The binder covered a patch of short strands and connecting loops on a Rieske domain-containing protein from Desulfobulbales, a surface mixing polar side chains with exposed hydrophobic ones. All structures and outcomes here were computed, and none was measured.

Target sequence: MSTKFSRRSLLAWLGGLALALPLFRFIGFKVPRKPIYIEIHKSAPTNGVIVNSNFILFDKDDSCWALSRKCTHLGCKLNYLEEMDILECPCHQSKFNSTTGAVIEGPAKKPLQFYTVEKRDNDPLYVVTI

Starting nanobody, numbered sequentially along the chain: QVQLQESGGGLVQAGGSLRLSCAASGRIPSNLIVGWFRQAPGKEREFVAAVLRNSPHTYYADSVKGRFTISRDNAKNTVFLQMNSLKPEDTAVYYCAGKRPGGGIVEAENYDYWGKGTQVTVSS

Here is the predicted structure of the unmutated complex.
Amino acid sequence: MSTKFSRRSLLAWLGGLALALPLFRFIGFKVPRKPIYIEIHKSAPTNGVIVNSNFILFDKDDSCWALSRKCTHLGCKLNYLEEMDILECPCHQSKFNSTTGAVIEGPAKKPLQFYTVEKRDNDPLYVVTI
Amino acid sequence: QVQLQESGGGLVQAGGSLRLSCAASGRIPSNLIVGWFRQAPGKEREFVAAVLRNSPHTYYADSVKGRFTISRDNAKNTVFLQMNSLKPEDTAVYYCAGKRPGGGIVEAENYDYWGKGTQVTVSS
Repeated sequence: MSTKFSRRSLLAWLGGLALALPLFRFIGFKVPRKPIYIEIHKSAPTNGVIVNSNFILFDKDDSCWALSRKCTHLGCKLNYLEEMDILECPCHQSKFNSTTGAVIEGPAKKPLQFYTVEKRDNDPLYVVTI
Repeated sequence: QVQLQESGGGLVQAGGSLRLSCAASGRIPSNLIVGWFRQAPGKEREFVAAVLRNSPHTYYADSVKGRFTISRDNAKNTVFLQMNSLKPEDTAVYYCAGKRPGGGIVEAENYDYWGKGTQVTVSS
């Protein structure tokens, strides 16, 4: 006795899958977050560092980058410690490298987020995308 | 504008050691980040270790921590990867890569300068 999965049953499964596939795409689709542009109308001081409420911008050695001030442990706002050239969380003293955003010392385990920086010849002198 | 050249690859027995070198030339930024990546056949390129030119901090993938040591000689513009306690799963083409600040250090797509790679084969 041959119990054949009928072509009708196979077509029903394929039909069900065909209806489900578009739904899975919509369920998994995320609306892109609108970028926020922060204009900076001043040049960096001698130390090459501009502190903003959301980020710290570095303009050093022909390189320009910005790191989020949000600690990856619990979200406390990071301070820049100039003499050590690190970002430090005041809540639990996680430490982050100012060039790479990488964790130097926990309890944080994940690196800091970078923001895109556009350096310009004319005002606004920097545009940071967060 | 930065050229990277790896050397030191080869065949070594499991448990053995190998030292890779990455010589940098051209216009080398003072803040250059140099990383090592490896690619085994059929696998994606994965991060191994990184060091900054102007900082003592070093970074390692969990899979190599305690066995590999990255170091640098800025006078010679050379970065080294000392690989100890080698295992067959360390077999791969090892690439030296360089980047400027402005992105994470473990993602290969953030690196702008690449060497040609050097084969490391660890026999059981």

On the target, the patch ran from Asp61, Asp62, Ser63 and Trp65 across to Asn97, Thr99, Thr100, Ala102 and Ile104. All three CDRs reached it. Each mutant was compared with the parent, the best design up to that point.

## Leu52Val and Gly102Arg

The first mutant combined p.Leu52Val in CDR2 with p.Gly102Arg in CDR3. Leu52 had packed against the target's Thr99 and Thr100, while Gly102 grazed its Trp65 and Phe114. Following these edits, the binder was predicted to bind far less tightly. It found no reliable pose, and the loss could not be assigned to either edit.

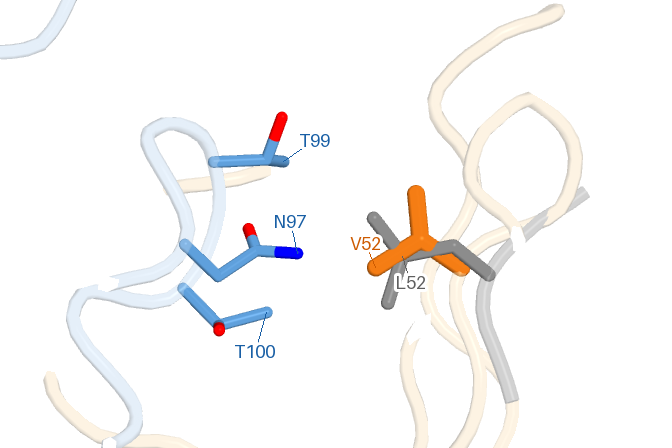
The p.Leu52Val edit beside target Asn97, Thr99 and Thr100, with the old side chain gray, the new one orange and target residues blue. Dashes in these pictures mark polar contacts in a single prediction; the description keeps to bonds found in a majority of the models.

## Leu52Thr

The edit p.Leu52Thr changed only the leucine resting on target Thr99 and Thr100. Predicted recognition was poorer, and the placement became uncertain. Threonine, like valine, branches at the beta carbon, and bulk so near the backbone may have fitted badly.

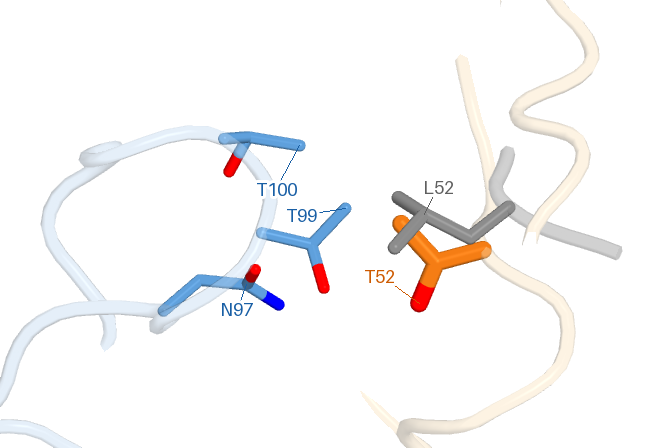
The p.Leu52Thr edit with target Asn97, Thr99 and Thr100.

## His57Tyr

In CDR2, p.His57Tyr replaced a histidine lying against target Ile104. The predicted affinity rose, and this mutant became the parent. Tyr57 reached both Ile104 and Ile86, and the binder's Tyr59 gained packing on target Asn97, although Ser30 lost its hydrogen bond to target Asp61. The larger ring probably covered the two isoleucines better.

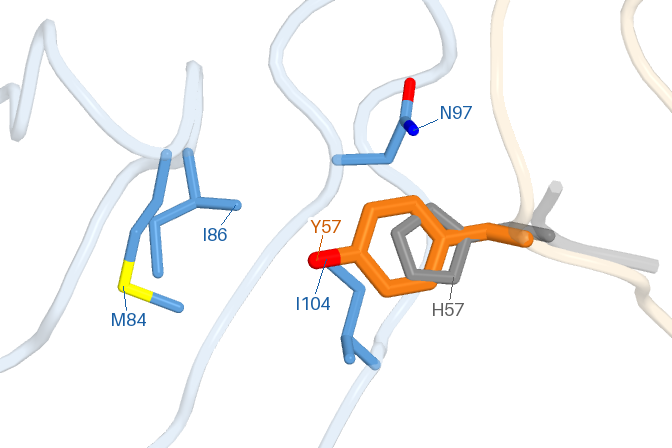
The p.His57Tyr edit with target Met84, Ile86, Asn97 and Ile104.

## Leu52Ala

Next, p.Leu52Ala cut the leucine over target Thr99 and Thr100 back to a methyl group. The modelled hold tightened, and the edit was kept. Ala52 only brushed the threonines, but the binder's Ile33 now packed on Thr99 and its Ser55 hydrogen-bonded to target Asn97, while Pro101 lost its packing on target Ser63. Alanine may have let neighbouring residues settle closer without introducing the beta branch of valine or threonine.

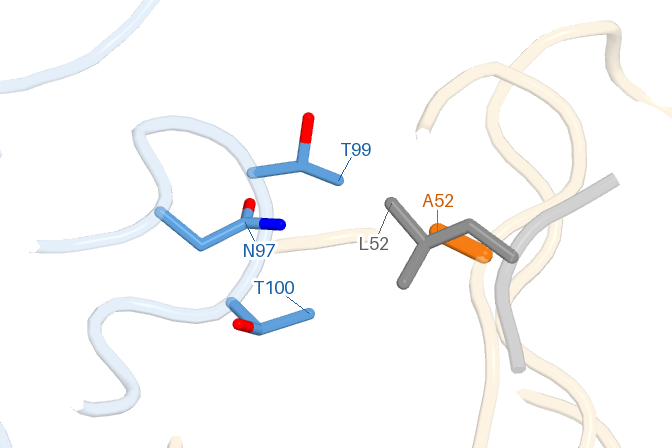
The p.Leu52Ala edit with target Asn97, Thr99 and Thr100.

## Asn54Tyr

Asn54 in CDR2 made only glancing contact with target Asp61 and Thr99. Following p.Asn54Tyr, the binder was expected to bind much less tightly. No dependable pose emerged, perhaps because there was too little room for a ring.

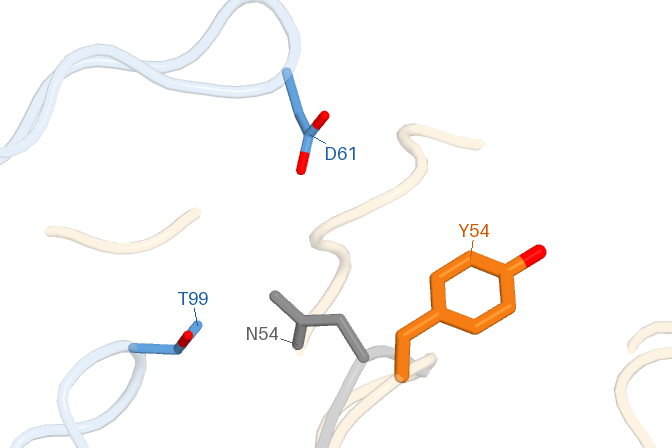
The p.Asn54Tyr edit with target Asp61 and Thr99.

## Asn54Ser

The edit p.Asn54Ser shortened that same asparagine at the edge of target Asp61 and Thr99. Predicted recognition was better, and the mutant became the parent. Ser54 just skimmed Thr99, while the binder's Asn31 gained a hydrogen bond to the backbone of target Lys60. The smaller residue plausibly allowed CDR1 a closer approach.

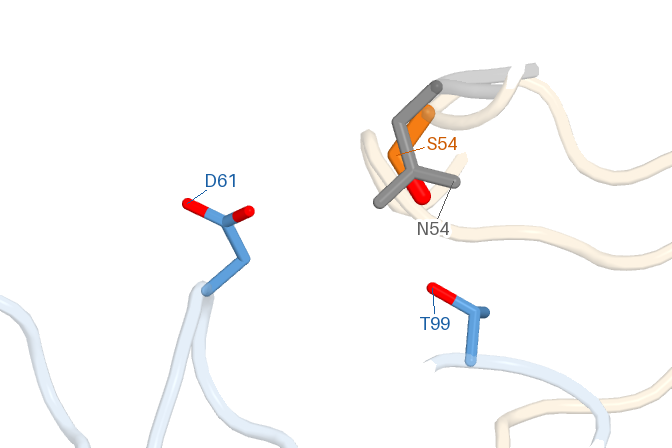
The p.Asn54Ser edit with target Asp61 and Thr99.

## Tyr59Leu

The edit p.Tyr59Leu removed a CDR2 ring that packed on target Ala102 and, in the starting design, had hydrogen-bonded to Asn97 and Thr100. The predicted affinity fell steeply, and the binder could not be placed with confidence. Leucine kept the hydrophobic character but probably lacked the reach and flat face needed here.

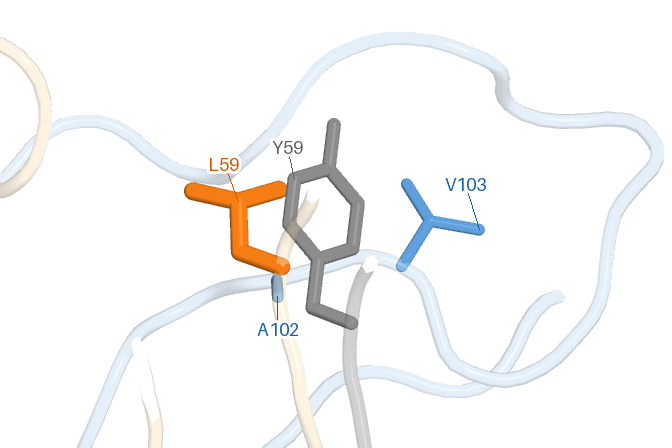
The p.Tyr59Leu edit with target Ala102 and Val103.

## Pro101Leu

In CDR3, Pro101 sat against target Trp65 and Thr99. With p.Pro101Leu, the modelled hold loosened greatly, leaving no trustworthy pose. Proline packs well on aromatic rings and restrains its own backbone, so the edit may have cost both a snug contact and the loop's shape.

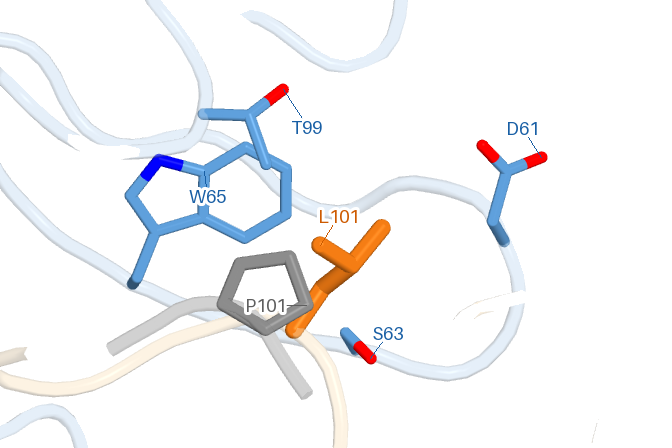
The p.Pro101Leu edit with target Asp61, Ser63, Trp65 and Thr99.

## Gly102Asn and Ile105Thr

This mutant paired p.Gly102Asn with p.Ile105Thr in CDR3. The glycine had lain lightly by target Trp65 and Phe114, and the isoleucine had packed on target Thr100. Following the pair, the binder was predicted to bind far less tightly and had no well-defined placement. Crowding at the glycine or lost hydrophobic contact at the isoleucine could each have contributed.

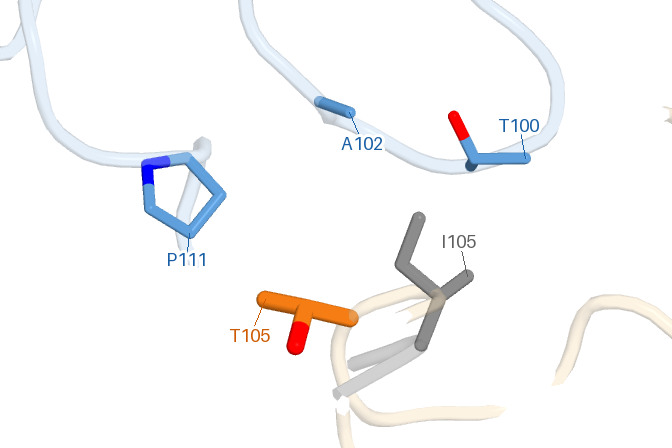
The p.Ile105Thr edit with target Thr100, Ala102 and Pro111.

## Ser55Tyr

The edit p.Ser55Tyr replaced the CDR2 serine that hydrogen-bonded to target Asn97. Predicted recognition was much poorer, with no convincing pose. Tyrosine also carries a hydroxyl, but much farther from the backbone, so it probably could not make the same bond without crowding the surface.

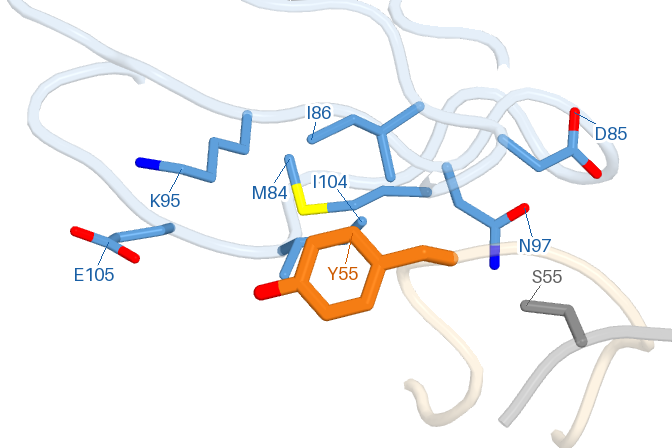
The p.Ser55Tyr edit laid onto the parent's pose, with target Met84, Ile86, Asn97 and Ile104 among the residues drawn.

## Tyr57Phe

The edit p.Tyr57Phe took the hydroxyl off the ring covering target Ile86 and Ile104. The predicted affinity dropped sharply. Yet Phe57 still packed on both isoleucines, so the contacts did not explain the loss. The hydroxyl evidently mattered in the model, although it had no steady hydrogen bond to the target in the parent.

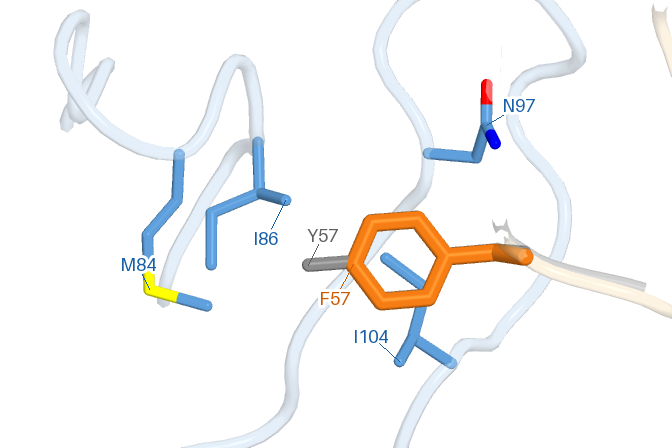
The p.Tyr57Phe edit with target Met84, Ile86, Asn97 and Ile104.

## Ser30Thr and Lys99Met

Here p.Ser30Thr in CDR1 came with p.Lys99Met in CDR3. In this parent, Ser30 packed on and hydrogen-bonded to target Asp61, whereas Lys99 had no lasting target contact. The modelled hold tightened, and both edits were carried forward. Thr30 kept the packing without the hydrogen bond, and Met99 also stayed clear of the target. These contacts offered no clear reason for the gain, and neither edit was tested alone.

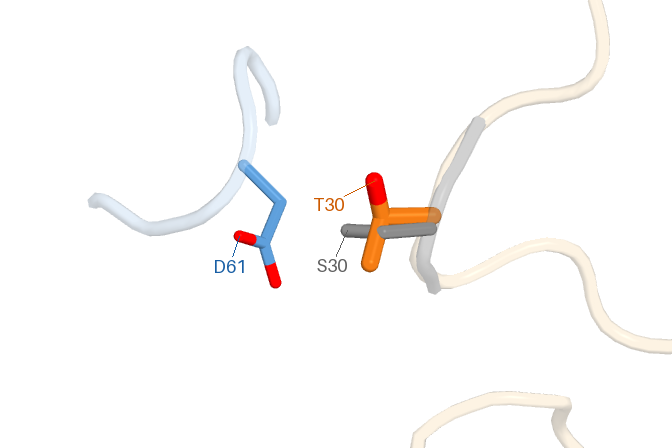
The p.Ser30Thr edit with target Asp61.

## Ile105Pro

The edit p.Ile105Pro changed the CDR3 residue resting on target Thr100. This mutant was expected to bind about as tightly as the parent, which stayed in place. Pro105 preserved the packing, and the binder's Tyr57 gained a hydrogen bond to the backbone of target Met84. A compact nonpolar side chain apparently sufficed.

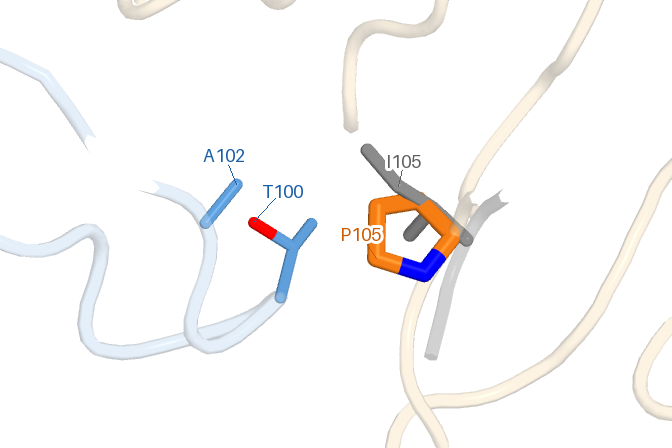
The p.Ile105Pro edit with target Thr100 and Ala102.

## Ser54His

With p.Ser54His, an imidazole replaced the serine that skimmed target Thr99. Predicted recognition was poorer. His54 made no steady contact, and the binder's Asn31 and Arg100 both lost their hydrogen bonds to target Ser63. New contacts from the Thr30 backbone to target Asp62 and from Pro101 to Ser63 did not compensate. As with tyrosine here, bulk probably disturbed the fit.

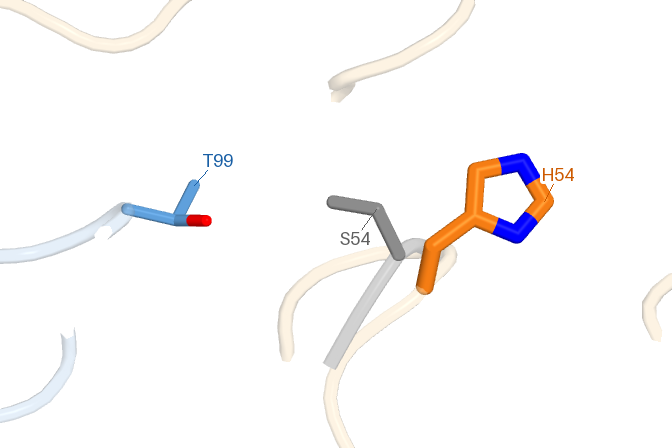
The p.Ser54His edit with target Thr99.

## Gly102Trp

The edit p.Gly102Trp placed an indole where the binder's glycine had grazed target Trp65 and Phe114. The predicted affinity fell a long way. Trp102 only brushed Phe114 and no longer touched Trp65. The loop may have needed glycine's small size or backbone freedom, which would also fit both double mutants at this position.

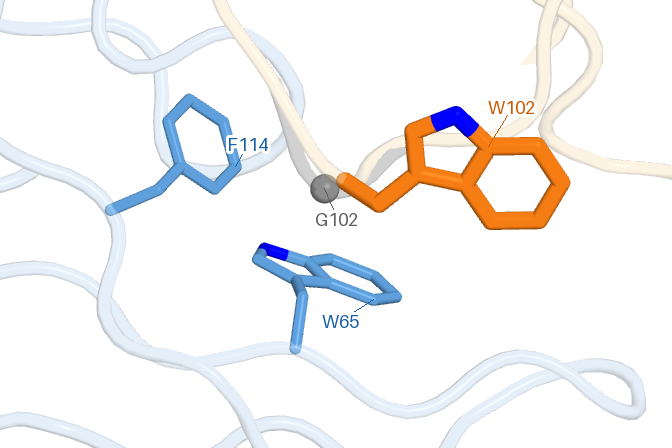
The p.Gly102Trp edit with target Trp65 and Phe114.

## What the target asked of a binder

The best design carried p.Ser30Thr, p.Leu52Ala, p.Asn54Ser, p.His57Tyr and p.Lys99Met. It was predicted to bind far better than the starting nanobody, with a confidently modelled interface.

Final sequence: QVQLQESGGGLVQAGGSLRLSCAASGRIPTNLIVGWFRQAPGKEREFVAAVARSSPYTYYADSVKGRFTISRDNAKNTVFLQMNSLKPEDTAVYYCAGMRPGGGIVEAENYDYWGKGTQVTVSS

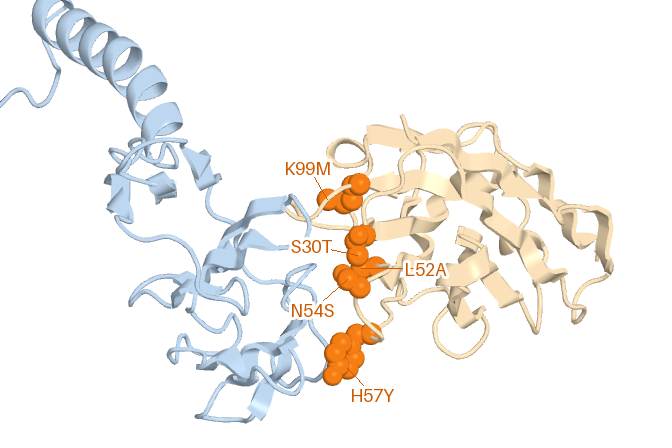
The final complex, with the target pale blue, the binder pale orange and side chains differing from the start as orange spheres.

The predictions favored binder tyrosines at 57, over target Ile86 and Ile104, and at 59, against target Ala102. They favored small residues nearby: alanine at 52, serine at 54, and serine at 55 to bond with target Asn97. In CDR3 they preferred Pro101 against target Trp65 and Thr99, followed by glycine, with either isoleucine or proline at 105 on target Thr100.

The binder's Ile33 covered both target threonines, while Asn31 and Arg100 bonded to target Ser63 and Arg100 also to the Asp62 backbone, though these three positions were never varied. Thr30, on target Asp61, and Met99 were favored only as a pair.

The changes to avoid, by these predictions, were beta-branched residues at binder position 52, rings at 54, 55 or 102, phenylalanine at 57, and leucine at 59 or 101.